# Nanobody mutations against a phage regulatory CII family protein

The target is a phage regulatory CII family protein from Desulfovibrionaceae: MRETVTRITQNMVLGARQSKWVAEQIGKPYPTMMRELNPYDQSAKLGADTLLEIMRVTRDISALEFMAKELGYQLAPVESRKASGLGEE

The starting nanobody, numbered sequentially along its chain: QVQLAESGGGLVQPGGSLRLSCSASGGDFEEYVMGWYRQAPGKQRELVASILNLLVLRTNYADSVKGRFTISRDNVEKRVYLEMNNLKPEDTAVYYCNAGNPSVSYWGQGTQVTVSS

Backbone model:
Amino acid sequence: MRETVTRITQNMVLGARQSKWVAEQIGKPYPTMMRELNPYDQSAKLGADTLLEIMRVTRDISALEFMAKELGYQLAPVESRKASGLGEE
Amino acid sequence: QVQLAESGGGLVQPGGSLRLSCSASGGDFEEYVMGWYRQAPGKQRELVASILNLLVLRTNYADSVKGRFTISRDNVEKRVYLEMNNLKPEDTAVYYCNAGNPSVSYWGQGTQVTVSS
Repeated sequence: MRETVTRITQNMVLGARQSKWVAEQIGKPYPTMMRELNPYDQSAKLGADTLLEIMRVTRDISALEFMAKELGYQLAPVESRKASGLGEE
Repeated sequence: QVQLAESGGGLVQPGGSLRLSCSASGGDFEEYVMGWYRQAPGKQRELVASILNLLVLRTNYADSVKGRFTISRDNVEKRVYLEMNNLKPEDTAVYYCNAGNPSVSYWGQGTQVTVSS
């Protein structure tokens, strides 16, 4: 079975103990999110914006890493911990 | 393990305002998506607002409260706030603070908000 962005993203959410919580945070009904994450559901597809929100909420970027490797790139984090608390410790 | 305590609930007339506060202790406060949920009698608990601390703060609101409620967080004091304006009787509920990630949620004990003339 070939790896896909959709399958990897499905595994990210199914590995969560609170998959319904993930759907809540991205503002999407749980059944809708799970249909979009099913790589065999031809009537629902995972959108790029939904993928991004899932990675944000889960803090799991496995799908992005896969995409980068498929294109011959690797990822490096930005120095970001202070950006959201600029001028704070 | 995170402990959460809500305050700021009360009785208010329609059109009024309240500010809820939630203090957090224990755990790594910045790692959680912080949120406010509410539960009215006979209804399921619903997400009202959440705030994610990544590169920038990201917020999400239930449609029923957009434009009226504002969530914010103070990572130094480990507090989360819900500013509630133009309150309506349908906003009457117990409001709960939540600290969550894909694996776990921690909940406060709740604070009652009653909007009634």

All structures and binding changes here come from a computational model assessing predicted interfaces, not from measurement.

## CDR1 and CDR2

Q: What happens when the starting nanobody receives E31D + V33S + L55I?

A: The design is expected to be a weaker binder, and the start remains the best design so far. In CDR2, L55 rests against target V78, whereas I55 finds no steady partner. Binder L52 and R58 also stop packing on target R56. In CDR1, S33 still meets target W21, though a small polar side chain probably covers that ring less well, and D31 only grazes target R59, as E31 does.

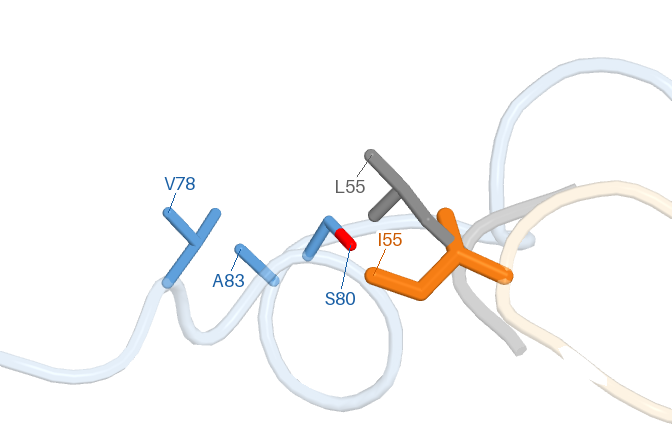
L55I near target V78, S80 and A83, with the old side chain gray, the new one orange and the target's residues blue. In every panel, a dashed line is a polar contact in that particular model; the text goes by what most predictions agree on, which may be fewer bonds.

Q: How does the start respond to E30F + S50P?

A: It is far less likely to bind, by the model, which cannot place it reliably on the target. Binder E30 has only a marginal contact with target R59, but S50 hydrogen-bonds to target Q25. Proline cannot supply that side-chain bond and may distort the strand leading into CDR2, though F30 could also contribute.

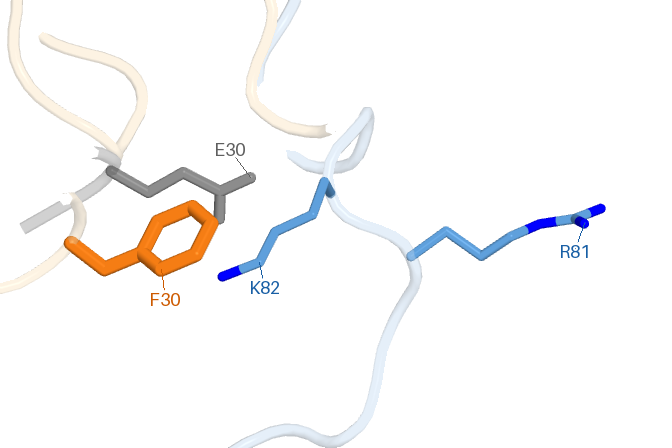
E30F with target R81 and K82.

Q: What about L55H + R58E?

A: Predicted binding is about the same, so the start is retained. H55 lies against target V78 as leucine does. Binder R58 has a salt bridge to target E53 but sits near the like charge of target R56. E58 has no steady contact, while binder L52 gains packing on target V57. Losing an attraction and a repulsion together may roughly cancel.

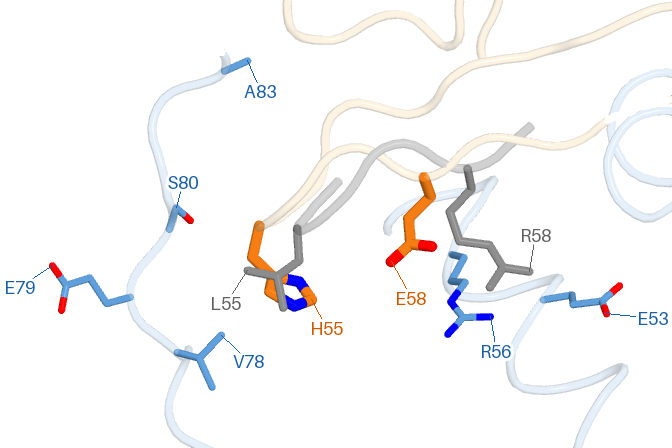
L55H + R58E with target E53, R56 and V78.

## CDR2 and CDR3

Q: Suppose the start takes L52G + N53D + S105A. What follows?

A: This is predicted to impair binding severely, with no dependable bound structure. Glycine removes the leucine side chain that packs on target R56, and alanine removes the hydroxyl available to hydrogen-bond with target Q18. Binder N53 has a backbone hydrogen bond with target R59, which aspartate could in principle keep. The individual effects cannot be separated.

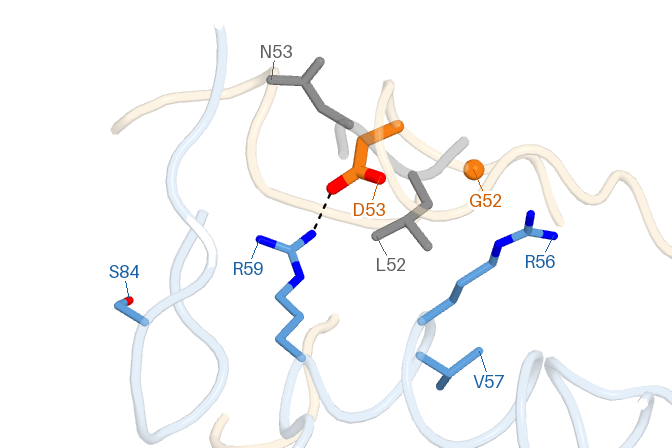
L52G + N53D with target R56, V57 and R59.

Q: How does L52H + G100Y + S105G fare?

A: The combination is computed to be highly unfavorable, and its placement is uncertain. Histidine puts a polar ring where binder L52 meets target R56, and G105 has no side chain to offer target Q18. Binder G100 just brushes target W21, so tyrosine may crowd that ring or disturb the shape of CDR3.

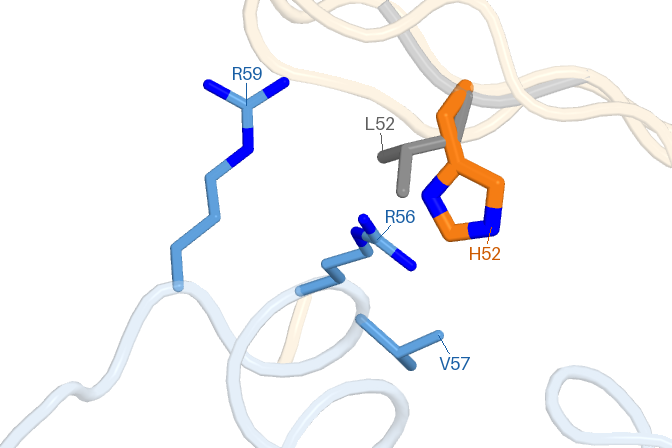
L52H, laid onto the earlier design's pose, with target R56, V57 and R59.

Q: What does V56H + N98L + S105Q do?

A: It is expected to hurt, so the start stands. Binder position 56 has no steady contact either way, and position 98 stays at the edge of target W21. Q105 packs on W21 in place of the serine's hydrogen bond to target Q18. Binder P102 gains contact with target V22, but binder N101 and V104 lose backbone hydrogen bonds to Q18. The new packing may not repay that looser hold.

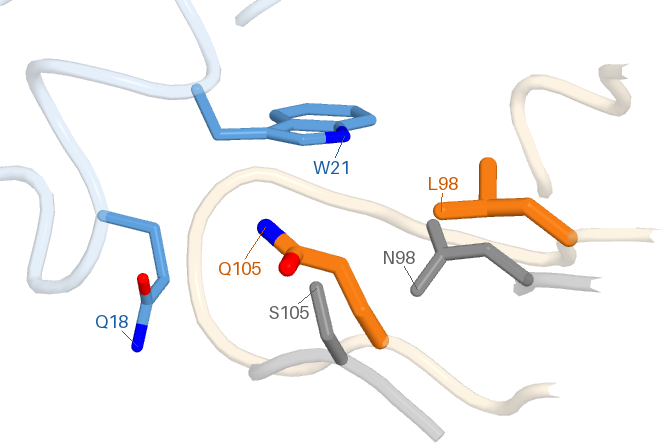
N98L + S105Q with target Q18 and W21.

Q: And N53Y + N101G + P102L?

A: The model makes this design much less likely to bind and settles on no reliable arrangement. Binder P102 packs on target W21 and T58 and forms backbone hydrogen bonds with target R17 and Q18. The backbones of binder N101 and N53 bond to target Q18 and R59, respectively. Replacing a rigid proline and adding a flexible glycine beside it plausibly unsettles CDR3, so this says little about Y53.

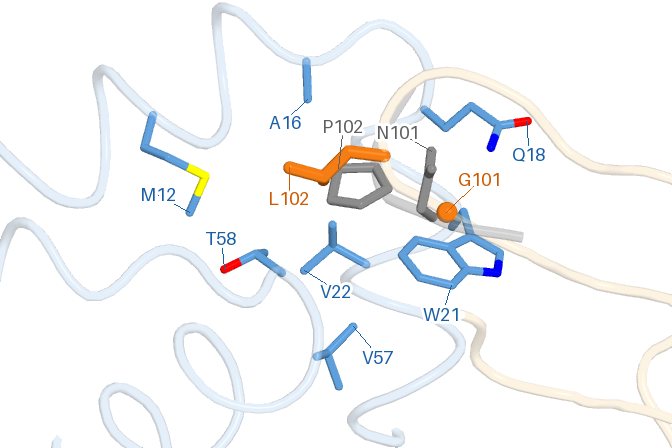
N101G + P102L with target Q18, W21 and T58.

## The contacts around target W21 and R59

Q: What comes of E31Q + S105V?

A: This pair is predicted to improve binding, and it becomes the best design so far. V105 trades the serine's hydrogen bond to target Q18 for packing on Q18 and W21, and binder N98 gains a hydrogen bond to W21. A compact hydrophobic group may suit the side of that ring. Q31, like E31, only grazes target R59.

There are losses too: binder L47 leaves target E24, P102 stops packing on W21, and N101 loses its backbone bond to Q18.

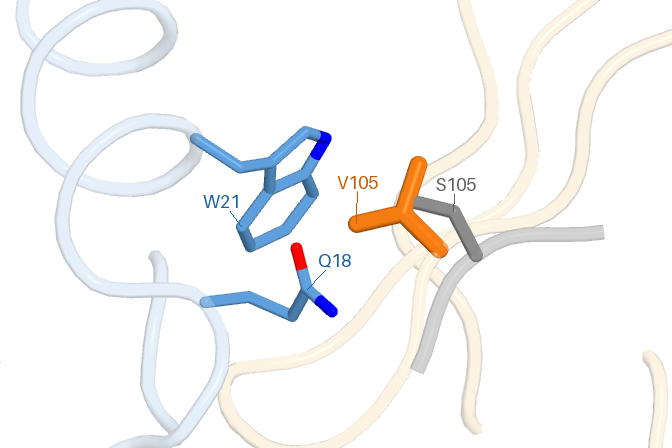
S105V with target Q18 and W21.

Q: With Q31 and V105 in place, what is the effect of N53A + R58K + S103Y?

A: A weaker binder is expected, and the mutations are dropped. A53 loses the backbone hydrogen bond to target R59, and binder L54 stops packing on target R56. K58, like arginine, packs on R56 while holding a positive charge near it. Y103 reaches target A16, where serine only skims target R17 and Q18, but that gain apparently does not offset the losses in CDR2.

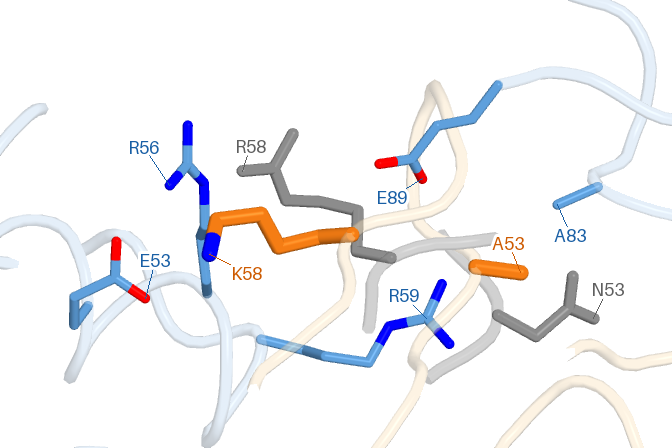
N53A + R58K with target E53, R56 and R59.

## CDR2 and the target helices

Q: What if the best design so far takes S50N + N53Y + L55R?

A: The set is expected to help, and all three mutations are carried forward. N50 keeps the hydrogen bond to target Q25 and also reaches that residue's backbone, plausibly because its amide extends farther than a hydroxyl. Packing on Q25 passes from binder L47 to V33. Y53 preserves the backbone bond to target R59, and R55 lies on target V78 as leucine does. N50 shows the clearest local gain, though it is not tested alone.

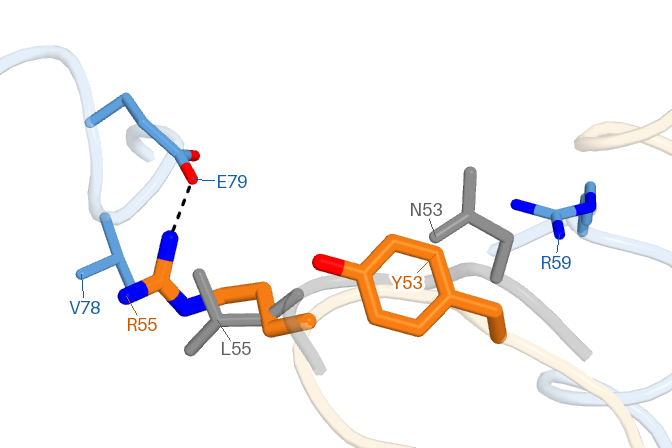
N53Y + L55R with target R59, V78 and E79.

Q: Building on that, how does V33I + L54A + V56I turn out?

A: It is expected to be a stronger binder and is now the best design so far. I33 keeps target W21 and Q25 and, being larger than valine, also reaches target V57. A54 gives up leucine's packing on target R56 and R59, while binder I56 makes a faint new contact with R56.

Binder Y53 now packs on target V57 and R59 and hydrogen-bonds to the V57 backbone, although it and binder E30 lose backbone bonds to R59. The smaller residue at 54 may let the tyrosine settle in.

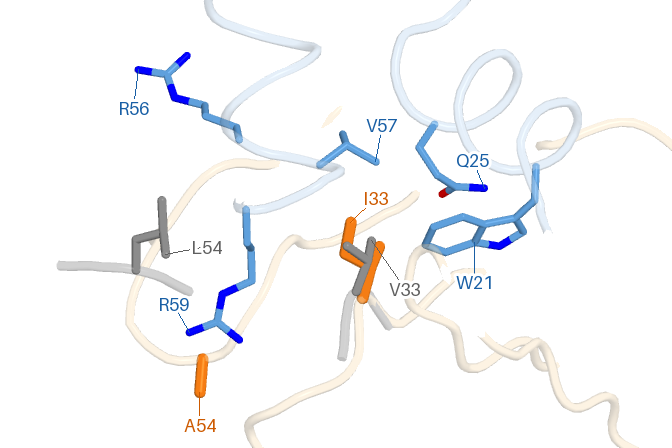
V33I + L54A with target W21, Q25, R56, V57 and R59.

## The loops beside target W21

Q: What does G100A + N101R + V104Y do to this design?

A: It is computed to be strongly unfavorable, with no trustworthy complex. The original CDR3 residues only skim the target: G100 at W21, V104 at Q18, and N101 at both. Each replacement is larger, so crowding or a changed loop shape is plausible, but such light contacts do not establish a cause.

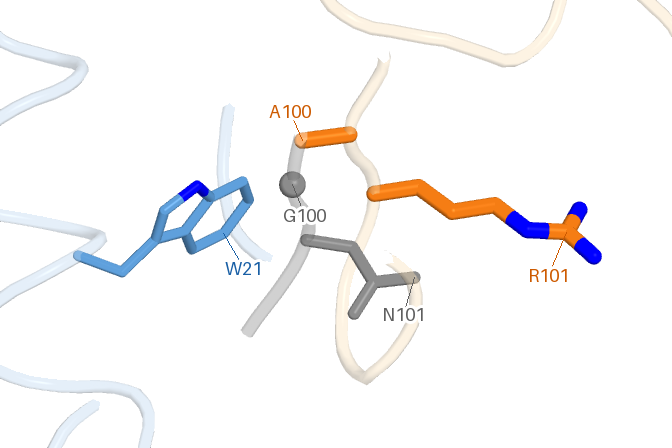
G100A + N101R with target W21.

Q: What is the result of L52S + G100F?

A: Binding becomes far less likely, by the model, and no reliable placement emerges. Serine shortens the binder side chain that packs on target R56, while phenylalanine adds a ring beside target W21. Either change could be responsible, since both positions are mutated in other designs that fare just as poorly.

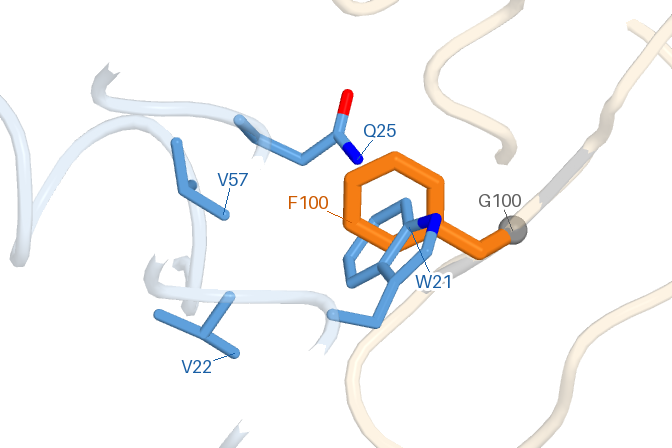
G100F, laid onto the earlier design's pose, with target W21, V22, Q25 and V57.

## The contacts around target R56, V57 and R59

Q: How does Q31E + I33L + Y53L compare with the best design so far?

A: It is predicted to impair binding and is set aside. Binder Q31 by now hydrogen-bonds to target R59, whereas E31 hardly reaches it despite the opposite charge. L33 keeps the same partners as isoleucine. L53 has a backbone bond to R59 but lacks tyrosine's packing on target V57 and R59 and its bond to the V57 backbone.

The nanobody shifts, giving binder E30 a backbone bond to R59 and binder R55 contacts with target P77 and the V78 backbone. These seem not to make up for the losses.

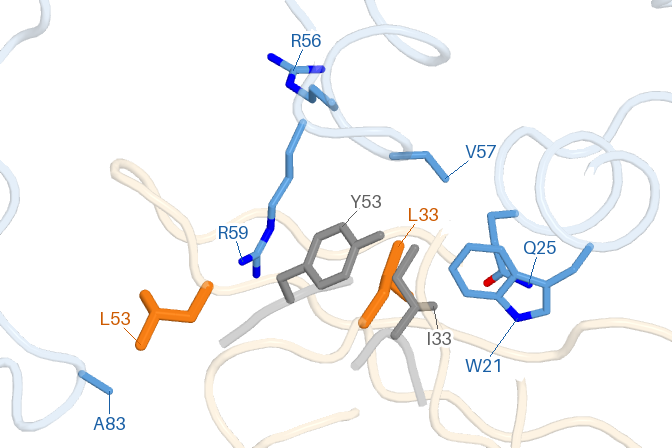
I33L + Y53L with target W21, Q25, V57 and R59.

Q: What about L52R + R58D + P102D?

A: These mutations are expected to hurt badly, leaving the bound structure uncertain. R52 brings a positive charge to where leucine packs on target R56. D58 replaces the binder's salt bridge to target E53 with a potential repulsion. D102 puts a charge where proline fits against target A16 and T58, and may loosen the backbone bonded to target R17 and Q18.

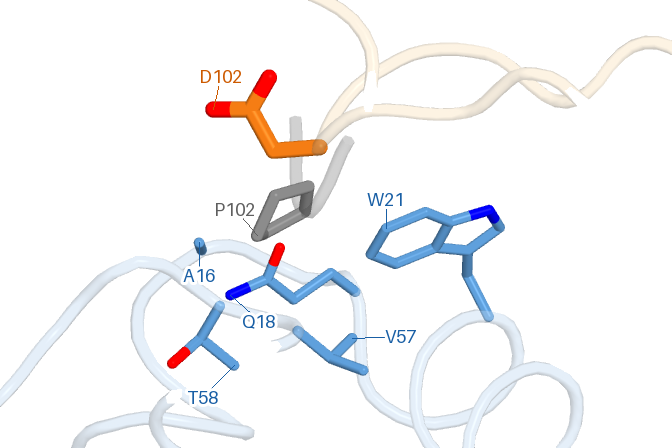
P102D with target A16, Q18, W21 and T58.

Q: What happens with Q31G + S103K?

A: Computed binding is essentially unchanged, and the pair is not adopted. G31 hydrogen-bonds to target R59 through its backbone, which may stand in for glutamine's bond. K103, like serine, only grazes target R17 and Q18.

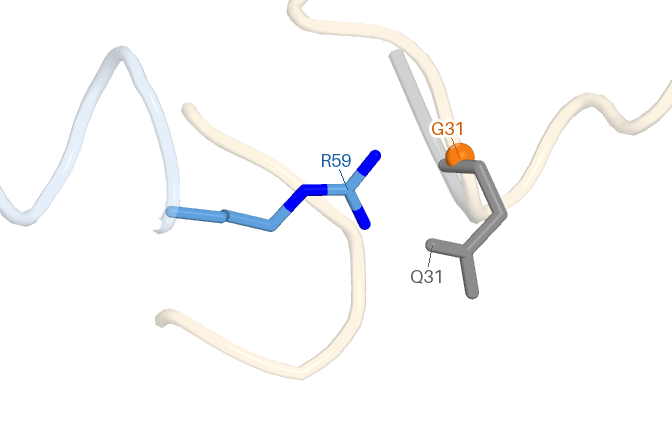
Q31G with target R59.

## What this target wants

The best design overall carries E31Q + V33I + S50N + N53Y + L54A + L55R + V56I + S105V. It is predicted to bind far better than the start, with moderate confidence in the modelled interface.

Its sequence is: QVQLAESGGGLVQPGGSLRLSCSASGGDFEQYIMGWYRQAPGKQRELVANILYARILRTNYADSVKGRFTISRDNVEKRVYLEMNNLKPEDTAVYYCNAGNPSVVYWGQGTQVTVSS

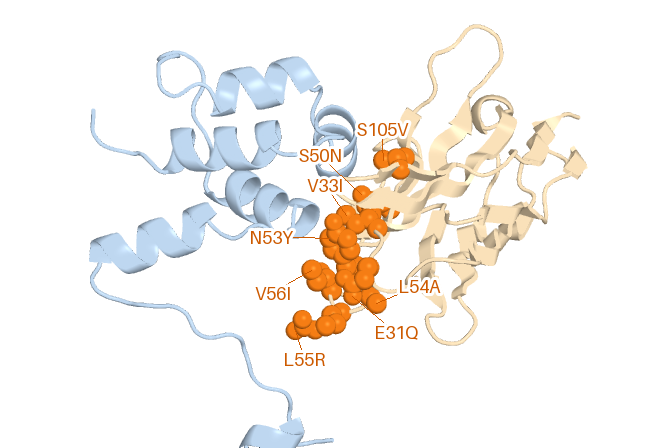
The final complex, with the target pale blue, the binder pale orange and the side chains that differ from the start as orange spheres.

The predictions favor compact hydrophobic side chains around target W21: binder I33, which also reaches target Q25 and V57, and V105, which also meets target Q18. They favor hydrogen-bonding groups alongside, with binder N98 at W21, N50 at Q25, and framework Y37 at target E24 and Q25. Toward target V57 and R59, they favor aromatic Y53 with a small neighbor at 54, and a hydrogen bond from binder position 31.

They also favor keeping binder L52 against target R56, glycine at 100, and P102 at the target's A16 to Q18 loop. Every design that replaces one of these three is predicted to be far worse, though always with other mutations present. Binder positions 55 and 103 appear more tolerant, and the salt bridge from binder R58 to target E53 seems dispensable. The changes to avoid, by the model, are proline at binder position 50, added bulk at 100, and polar or tiny side chains at 52.